Side-chain swaps in a minibinder against guanosine-3',5'-bis(diphosphate) 3'-pyrophosphohydrolase

The most distinctive residue at this site was a target phenylalanine, sitting in a loop just past a helix, with both helices of a 66-residue minibinder resting against it. The target was guanosine-3',5'-bis(diphosphate) 3'-pyrophosphohydrolase from Enterobacteriaceae, or possibly one domain of it. All structures and binding outcomes here were predicted computationally, not measured.

Target sequence: MQSLLELQQSAGSSFEFIESVKSDLFPDEIYVFTPEGRIVELPAGATPVDFAYAVHTDIGHACVGARVDRQPYPLSQPLTSGQTVEIITAPGARPNAAWLNFVVSSKARAKIRQLLKNLKRDDSVSLGAPFAQPCPRRQP

Starting binder: PSPGERRRRREAIEARMRRFFEERLAKAYEKFKRVYPELSDEEAAREFAPLEAILRAEEEARLAGM

Here is the predicted structure of the unmutated complex.
Amino acid sequence: MQSLLELQQSAGSSFEFIESVKSDLFPDEIYVFTPEGRIVELPAGATPVDFAYAVHTDIGHACVGARVDRQPYPLSQPLTSGQTVEIITAPGARPNAAWLNFVVSSKARAKIRQLLKNLKRDDSVSLGAPFAQPCPRRQP
Amino acid sequence: PSPGERRRRREAIEARMRRFFEERLAKAYEKFKRVYPELSDEEAAREFAPLEAILRAEEEARLAGM
């Protein structure tokens, strides 16, 4: 980006602004598809968990697996542009805390943290709840 | 996938990239005006135009590399 660097220098006091603009306009992004053919934009390095939250928060929370181009696909594995992603959901599923180690989107991070924070508070109040749903934190 | 499906997917990605670029460019201009509130509207447009031209050329290069 030689020409953008030259503009930064000519603006003098605008270095942080110009770097912010470059980052906003040219994010390193991938484009994937739902099984129905709808296009979904994700940051580079995004995984099926990031995809699930981009589709809908409820899909992210209920996610227990994924298929990519009709094949089983690890939840921690980055996606590439052109893939068709299907999320496998289960009622009562919860996000796995380990997902924070590989998700890259701000929405996925925020929603996972928010939900897990609420579960931690609820666990403290309702100690001994006998049927905590299988927690995604045991998932890869 | 069929040749027609591959073309439709490429076209869909390109259309999304163009729409997002225009949206983000408009937001960048509004942010530019907020960072430099001492500029009049005419001054802001004049100062932003070279950056806009560079950014549009970069977007064209990205689309061509698909």

That residue, Phe26, lay between a target helix bearing Phe17, Val21 and Leu25 and a set of strands bearing Tyr31, Phe33, Ile39 and the acidic Glu29 and Glu41. Each variant was made from and compared with the reference, meaning the best design up to that point, initially the starting binder.

1. F21W scored far below the reference. Phe21, in the binder's first helix, had rested against target Leu25 and Phe26, whereas the tryptophan variant could not be placed reliably. The larger indole probably did not fit that space.

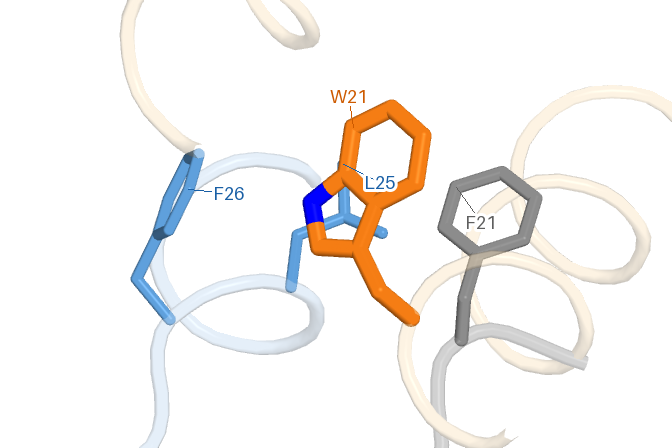
F21W beside target Leu25 and Phe26, with the old side chain gray, the new one orange and target residues blue. Only one of the repeated predictions is pictured each time, with dashes for its possible hydrogen bonds; the text counts only contacts that most of the models share.

2. R24F, L25F and I54Y together were strongly disfavored by the calculation. Binder Arg24 had formed salt bridges with target Glu29 and Glu41, binder Leu25 had met the target's own Leu25, and Ile54 in the second helix had no regular partner. No dependable binding mode emerged. Losing the charge pairs was a plausible cause, though the added bulk could also have mattered.

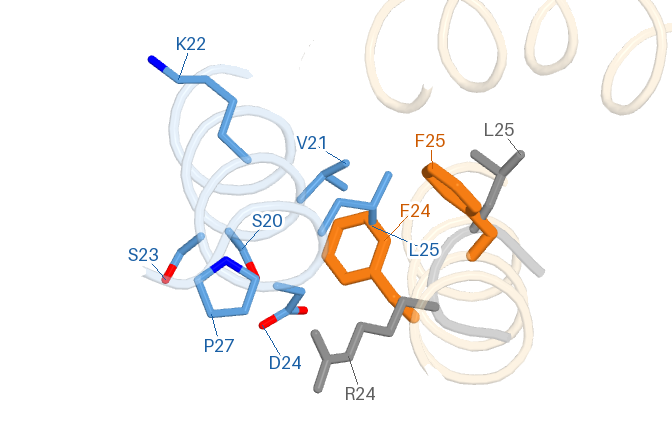
R24F and L25F overlaid on the earlier design's pose, near target Val21, Asp24, Leu25 and Pro27.

3. A28M was predicted to destabilize the complex severely. The small methyl group of binder Ala28 had sat against target Val21, and methionine left the docking uncertain. The helices likely approached too closely there for a long side chain.

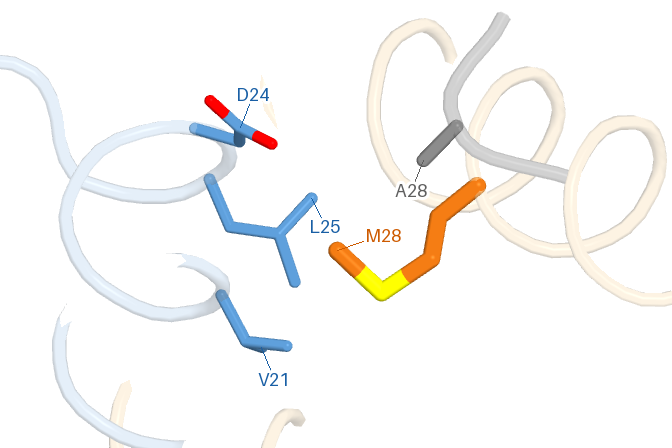
A28M with target Val21, Asp24 and Leu25.

4. With R9S, L25V and L51F, the modelled interface deteriorated sharply. Binder Arg9 had lain against target Phe33 while hydrogen bonding to Thr84 and the Gly82 backbone, a reach serine lacks. Valine shortened the side chain facing target Leu25, and phenylalanine enlarged one that had only grazed target Leu4 and Phe17. There was no trustworthy model of the complex, and the effects could not be separated.

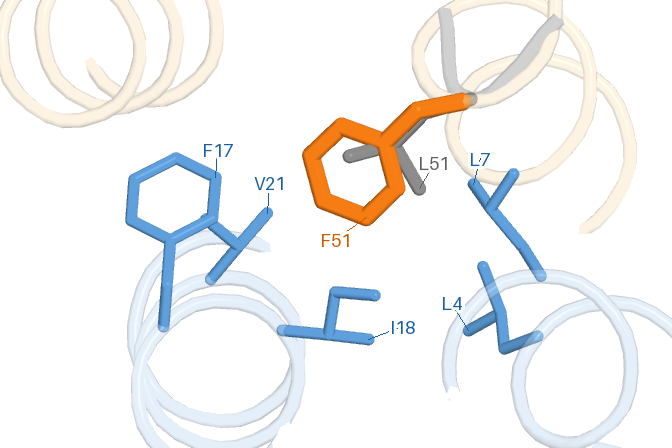
L51F superimposed on the earlier design's pose, among target Leu4, Leu7, Phe17, Ile18 and Val21.

5. I13F fell far below the reference. Binder Ile13 had nestled among target Tyr31, Phe33 and Ile39, and the variant found no convincing placement. Since phenylalanine is also hydrophobic, size or shape was the likelier problem.

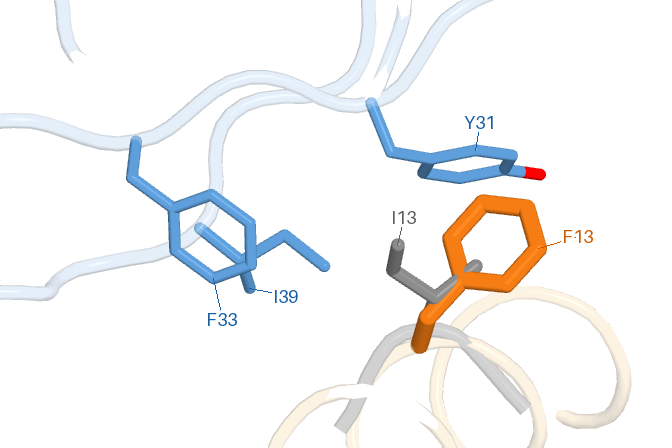
I13F laid onto the earlier design's pose, with target Tyr31, Phe33 and Ile39.

6. The combination of R9W, F20R and R62W was heavily disfavored. It replaced the arginine that bonded to target Gly82 and Thr84, the ring beside target Glu41, and the second-helix arginine lying on target Phe26. The resulting arrangement was too uncertain to interpret, so no single swap could be blamed, and the starting binder remained the reference.

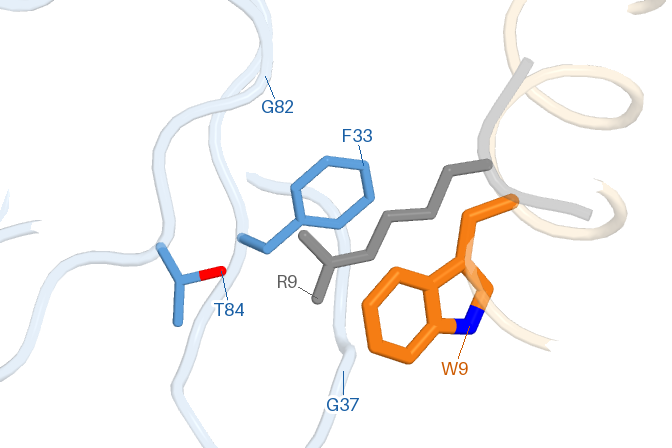
R9W with target Phe33, Gly37, Gly82 and Thr84.

7. R16H scored above the reference and replaced it. Like the arginine before it, His16 in the binder's first helix touched target Tyr31 and Ile39, but it also hydrogen bonded to Glu41. A compact ring with a polar edge seemed to suit this border between hydrophobic and acidic surface. Elsewhere, binder Phe20 gained contact with target Pro27, while binder Arg24 lost its salt bridges.

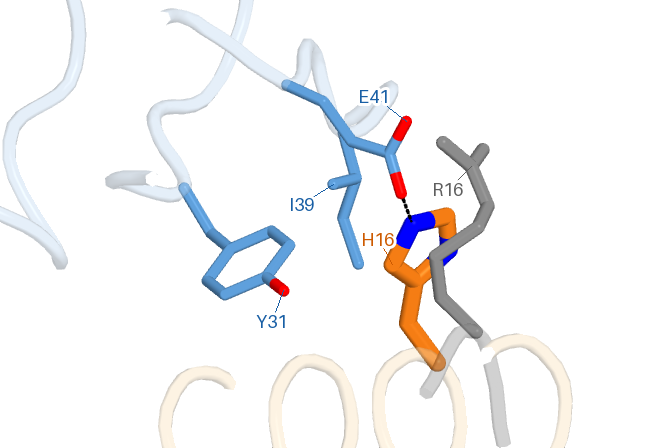
R16H with target Tyr31, Ile39 and Glu41.

8. K31H, E47Y and P50V were predicted to destabilize the complex greatly. Binder His31 kept contact with target Phe17 but lacked the lysine's hydrogen bond to Ser20. In the second helix, Tyr47 reached target Met1 and Gln2, and Val50 met target Leu4. The binder shifted, restoring its Arg24 bridge to target Glu29 but separating its Ala12, Phe20 and Phe21 from target Phe33, Pro27 and Leu25, respectively. Contacts at the target's N-terminus apparently did not repay those losses.

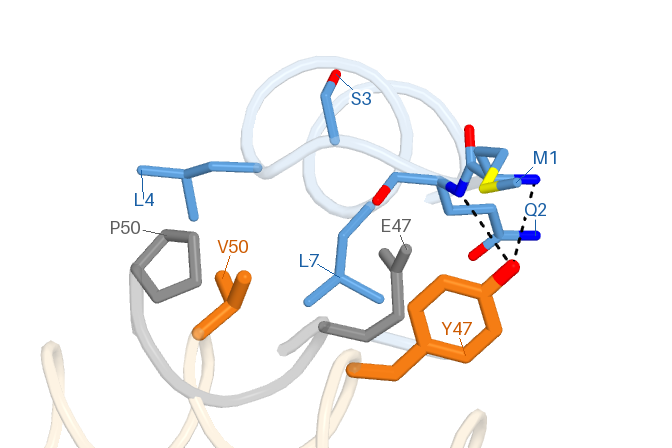
E47Y and P50V near target Met1, Gln2, Ser3, Leu4 and Leu7.

9. M17Y, F32L and R62V scored far below the reference. The original residues had covered target Tyr31, Phe17 and Phe26, respectively, so packing on aromatic rings was altered across the whole site. The calculation gave no reliable geometry, and the responsible swap remained unknown.

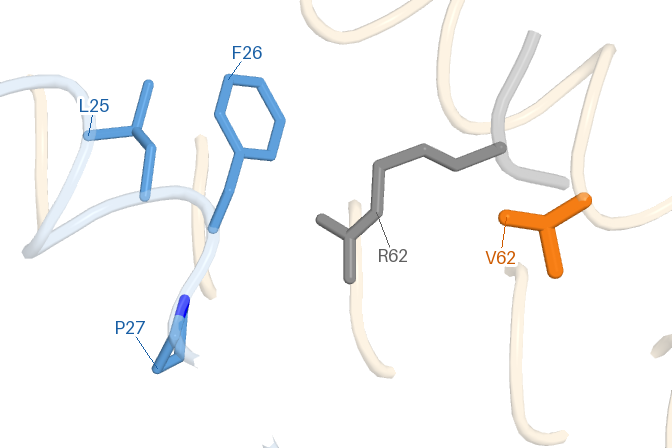
R62V overlaid on the earlier design's pose, beside target Leu25, Phe26 and Pro27.

10. F20R was favored by the calculation and carried forward alongside His16. Binder position 20 exchanged a contact with target Pro27 for a salt bridge to Glu41. Binder Arg24 also regained target Pro27 and its bridges to Glu29 and Glu41, although binder His16 packed less against Glu41. Positive charge appeared to suit this acidic patch. The poor result of variant 6 therefore probably came from its tryptophans, though that variant also still had Arg16.

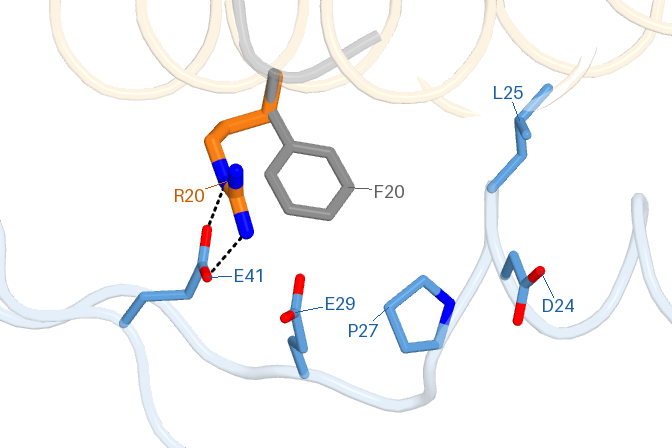
F20R with target Asp24, Leu25, Pro27, Glu29 and Glu41.

11. R9K scored level with the reference and was not adopted. Lysine reproduced everything the arginine was doing by then: contact with target Phe33, a salt bridge to Asp69, and hydrogen bonds to Thr84 and the Gly82 backbone. Either long, cationic side chain seemed adequate.

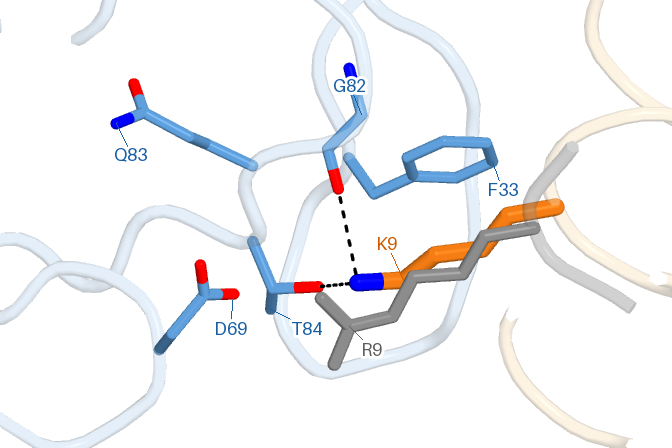
R9K with target Phe33, Asp69, Gly82 and Thr84.

12. R46Y left the predicted stability essentially unchanged, and the reference stood. Arg46 in the binder's second helix had touched target Met1, while tyrosine found no lasting partner. That peripheral contact was probably worth little.

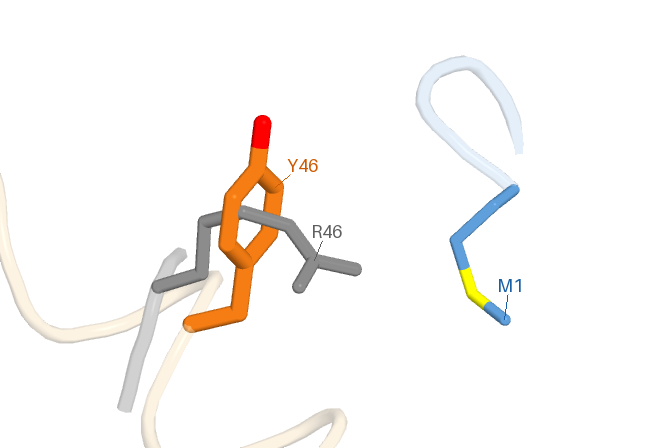
R46Y with target Met1.

13. With R24F, E47Q and L55Y, the modelled interface deteriorated badly. Binder Arg24 had paired with the target's glutamates, binder Glu47 had bonded to the backbone of target Ser3 and Leu4, and binder Leu55 had sat among target Val21, Leu25 and Phe26. The variant had no credible docked position. R24F had now appeared in two poor variants, which cast suspicion on it without isolating it.

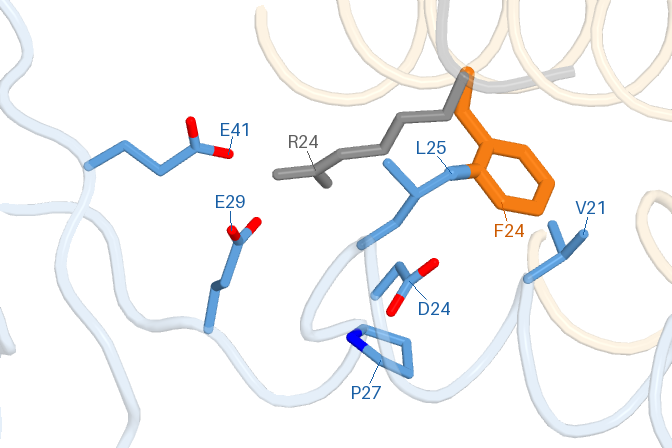
R24F with target Leu25, Pro27, Glu29 and Glu41.

14. R20H, L25K and L55T were strongly disfavored. Binder His20 made no stable contact, and the salt bridges from binder positions 20 and 24 disappeared. Binder Lys25 only brushed target Leu25, while binder Thr55 kept target Leu25 and Phe26 but traded Val21 for Lys22. Binder Ala28 also moved from target Val21 to Leu25. Lost charge pairing and poorer hydrophobic cover could both have contributed.

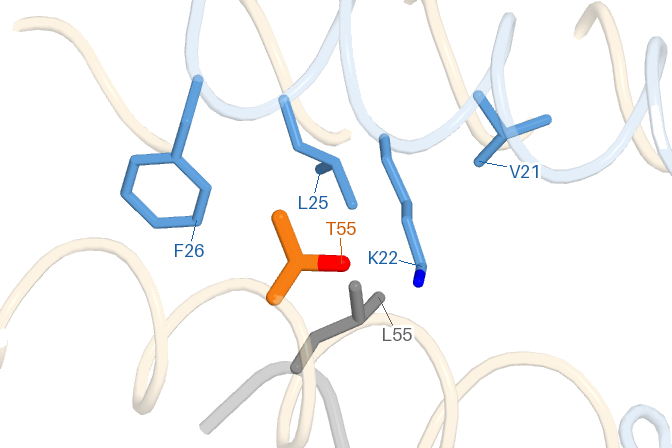
L55T with target Val21, Lys22, Leu25 and Phe26.

15. With R9K, L51I and E59L, the modelled interface improved, and all three swaps entered the reference. Binder Lys9 preserved the arginine's contacts. In the second helix, Ile51 kept target Ile18 and exchanged Leu4 for Ser14 and Phe17, while Leu59 settled against target Phe26, which glutamate had scarcely reached. Binder Ile13 and Lys31 picked up target Ile39 and Val21, respectively, and binder Tyr36 hydrogen bonded to target Ser13. Because R9K alone had been neutral, the gain probably came from one or both second-helix swaps.

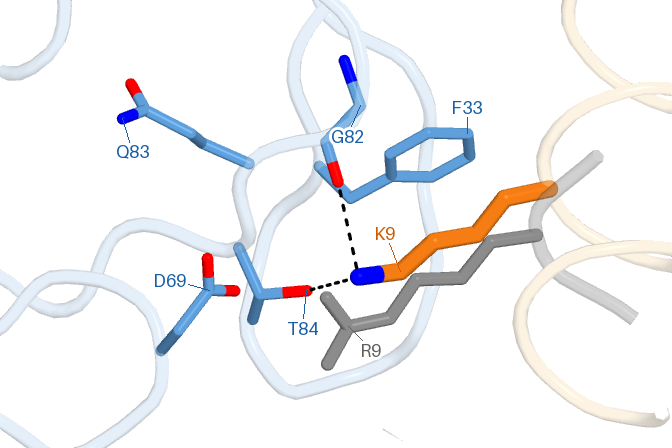
R9K beside target Phe33, Asp69, Gly82, Gln83 and Thr84.

16. H16Y was neither favored nor disfavored, so histidine stayed. Tyrosine retained the contacts with target Tyr31 and Ile39 and the hydrogen bond to Glu41, and packed against that glutamate too. Binder Ile13 lost target Ile39, and binder Tyr36 lost its bond to target Ser13. Either polar ring seemed able to serve at position 16.

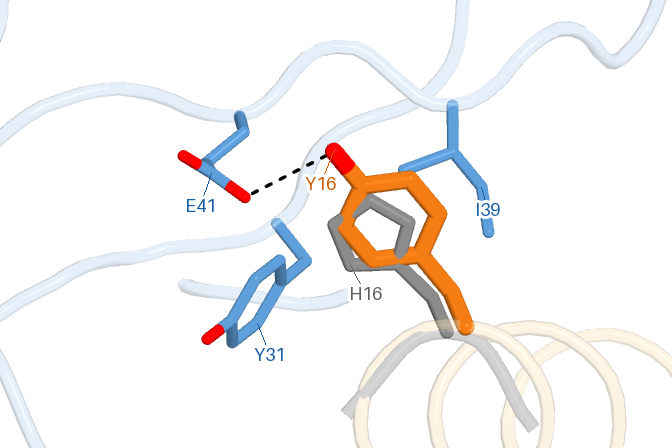
H16Y with target Tyr31, Ile39 and Glu41.

17. E58W scored about the same as the reference and was not kept. Binder Glu58 had touched target Phe26, and tryptophan extended that contact to Ile18 and Lys22, while binder Lys31 gained a hydrogen bond to target Ser20. The contacts did not explain why this brought no benefit.

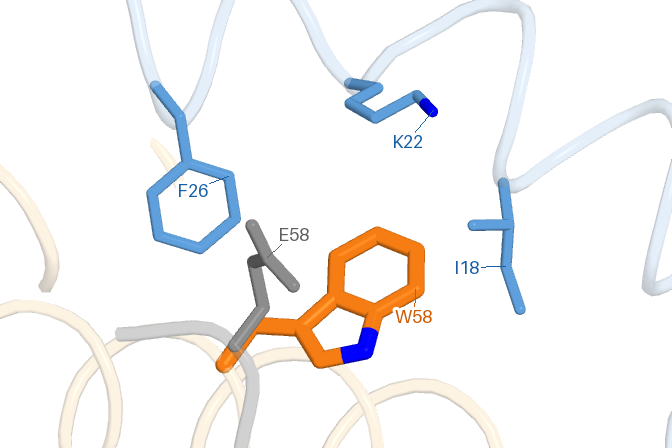
E58W with target Ile18, Lys22 and Phe26.

18. I13D was predicted to destabilize the complex severely. Aspartate kept only target Phe33, losing Tyr31 and Ile39. Farther away, binder Lys31 left target Phe17 and Val21 for a salt bridge with Asp24, and binder Tyr36 released target Ser13. A short, charged group was probably costly on this hydrophobic patch. Together with I13F, the result suggested that both size and polarity mattered there.

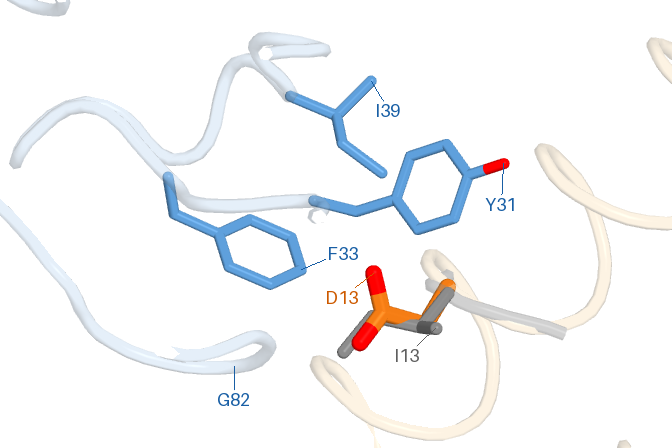
I13D with target Tyr31, Phe33, Ile39 and Gly82.

19. E52D made no appreciable difference to the prediction, and the reference was retained. Neither acid at this second-helix position engaged the target consistently. The bond from binder Tyr36 to target Ser13 disappeared, suggesting that it contributed little.

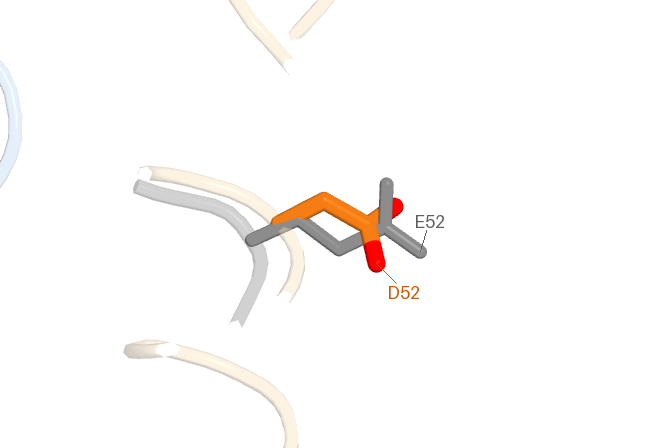
E52D, with no target residue near enough to be drawn.

The best design overall was variant 15, which carried R9K, R16H, F20R, L51I and E59L. It scored far above the starting binder, and its interface was modelled with confidence.

Final binder: PSPGERRRKREAIEAHMRRRFEERLAKAYEKFKRVYPELSDEEAAREFAPIEAILRAELEARLAGM

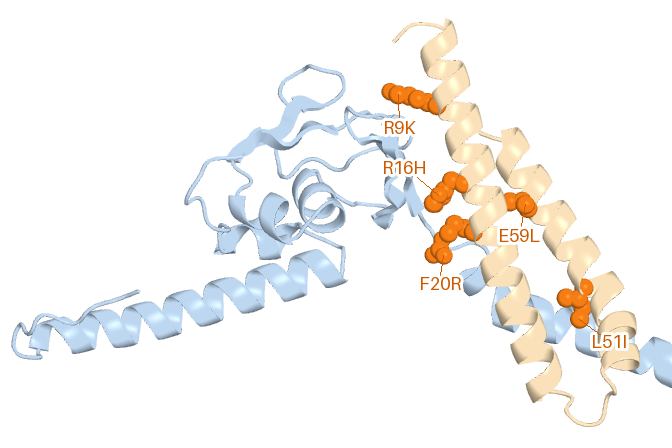
The whole final complex, with the target pale blue, the binder pale orange and side chains that differ from the start as orange spheres.

Against the target's strands and nearby loops, the predictions favored a first helix that mixed charge with close packing. Binder position 9 took lysine or arginine to reach target Asp69, Gly82 and Thr84. Position 13 did best as isoleucine among target Tyr31, Phe33 and Ile39, and position 16 as histidine or tyrosine bonding to target Glu41. Arginines at binder positions 20 and 24 complemented the target's acidic Glu29 and Glu41 patch.

Along the target's helix and Phe26, the calculation favored snug hydrophobic cover. The binder supplied it through Phe21, Leu25, a small Ala28 and Phe32, with Ile51, Leu55 and Leu59 from the second helix, although of these only positions 21 and 28 were varied alone.

The predictions argued against extra bulk at binder positions 13, 21 and 28, an acid at 13, and combinations that stripped positive charge from 9, 20 or 24. They offered no reward for a larger side chain at 58, or for the variant that added contacts with the target's N-terminus at the expense of the central site.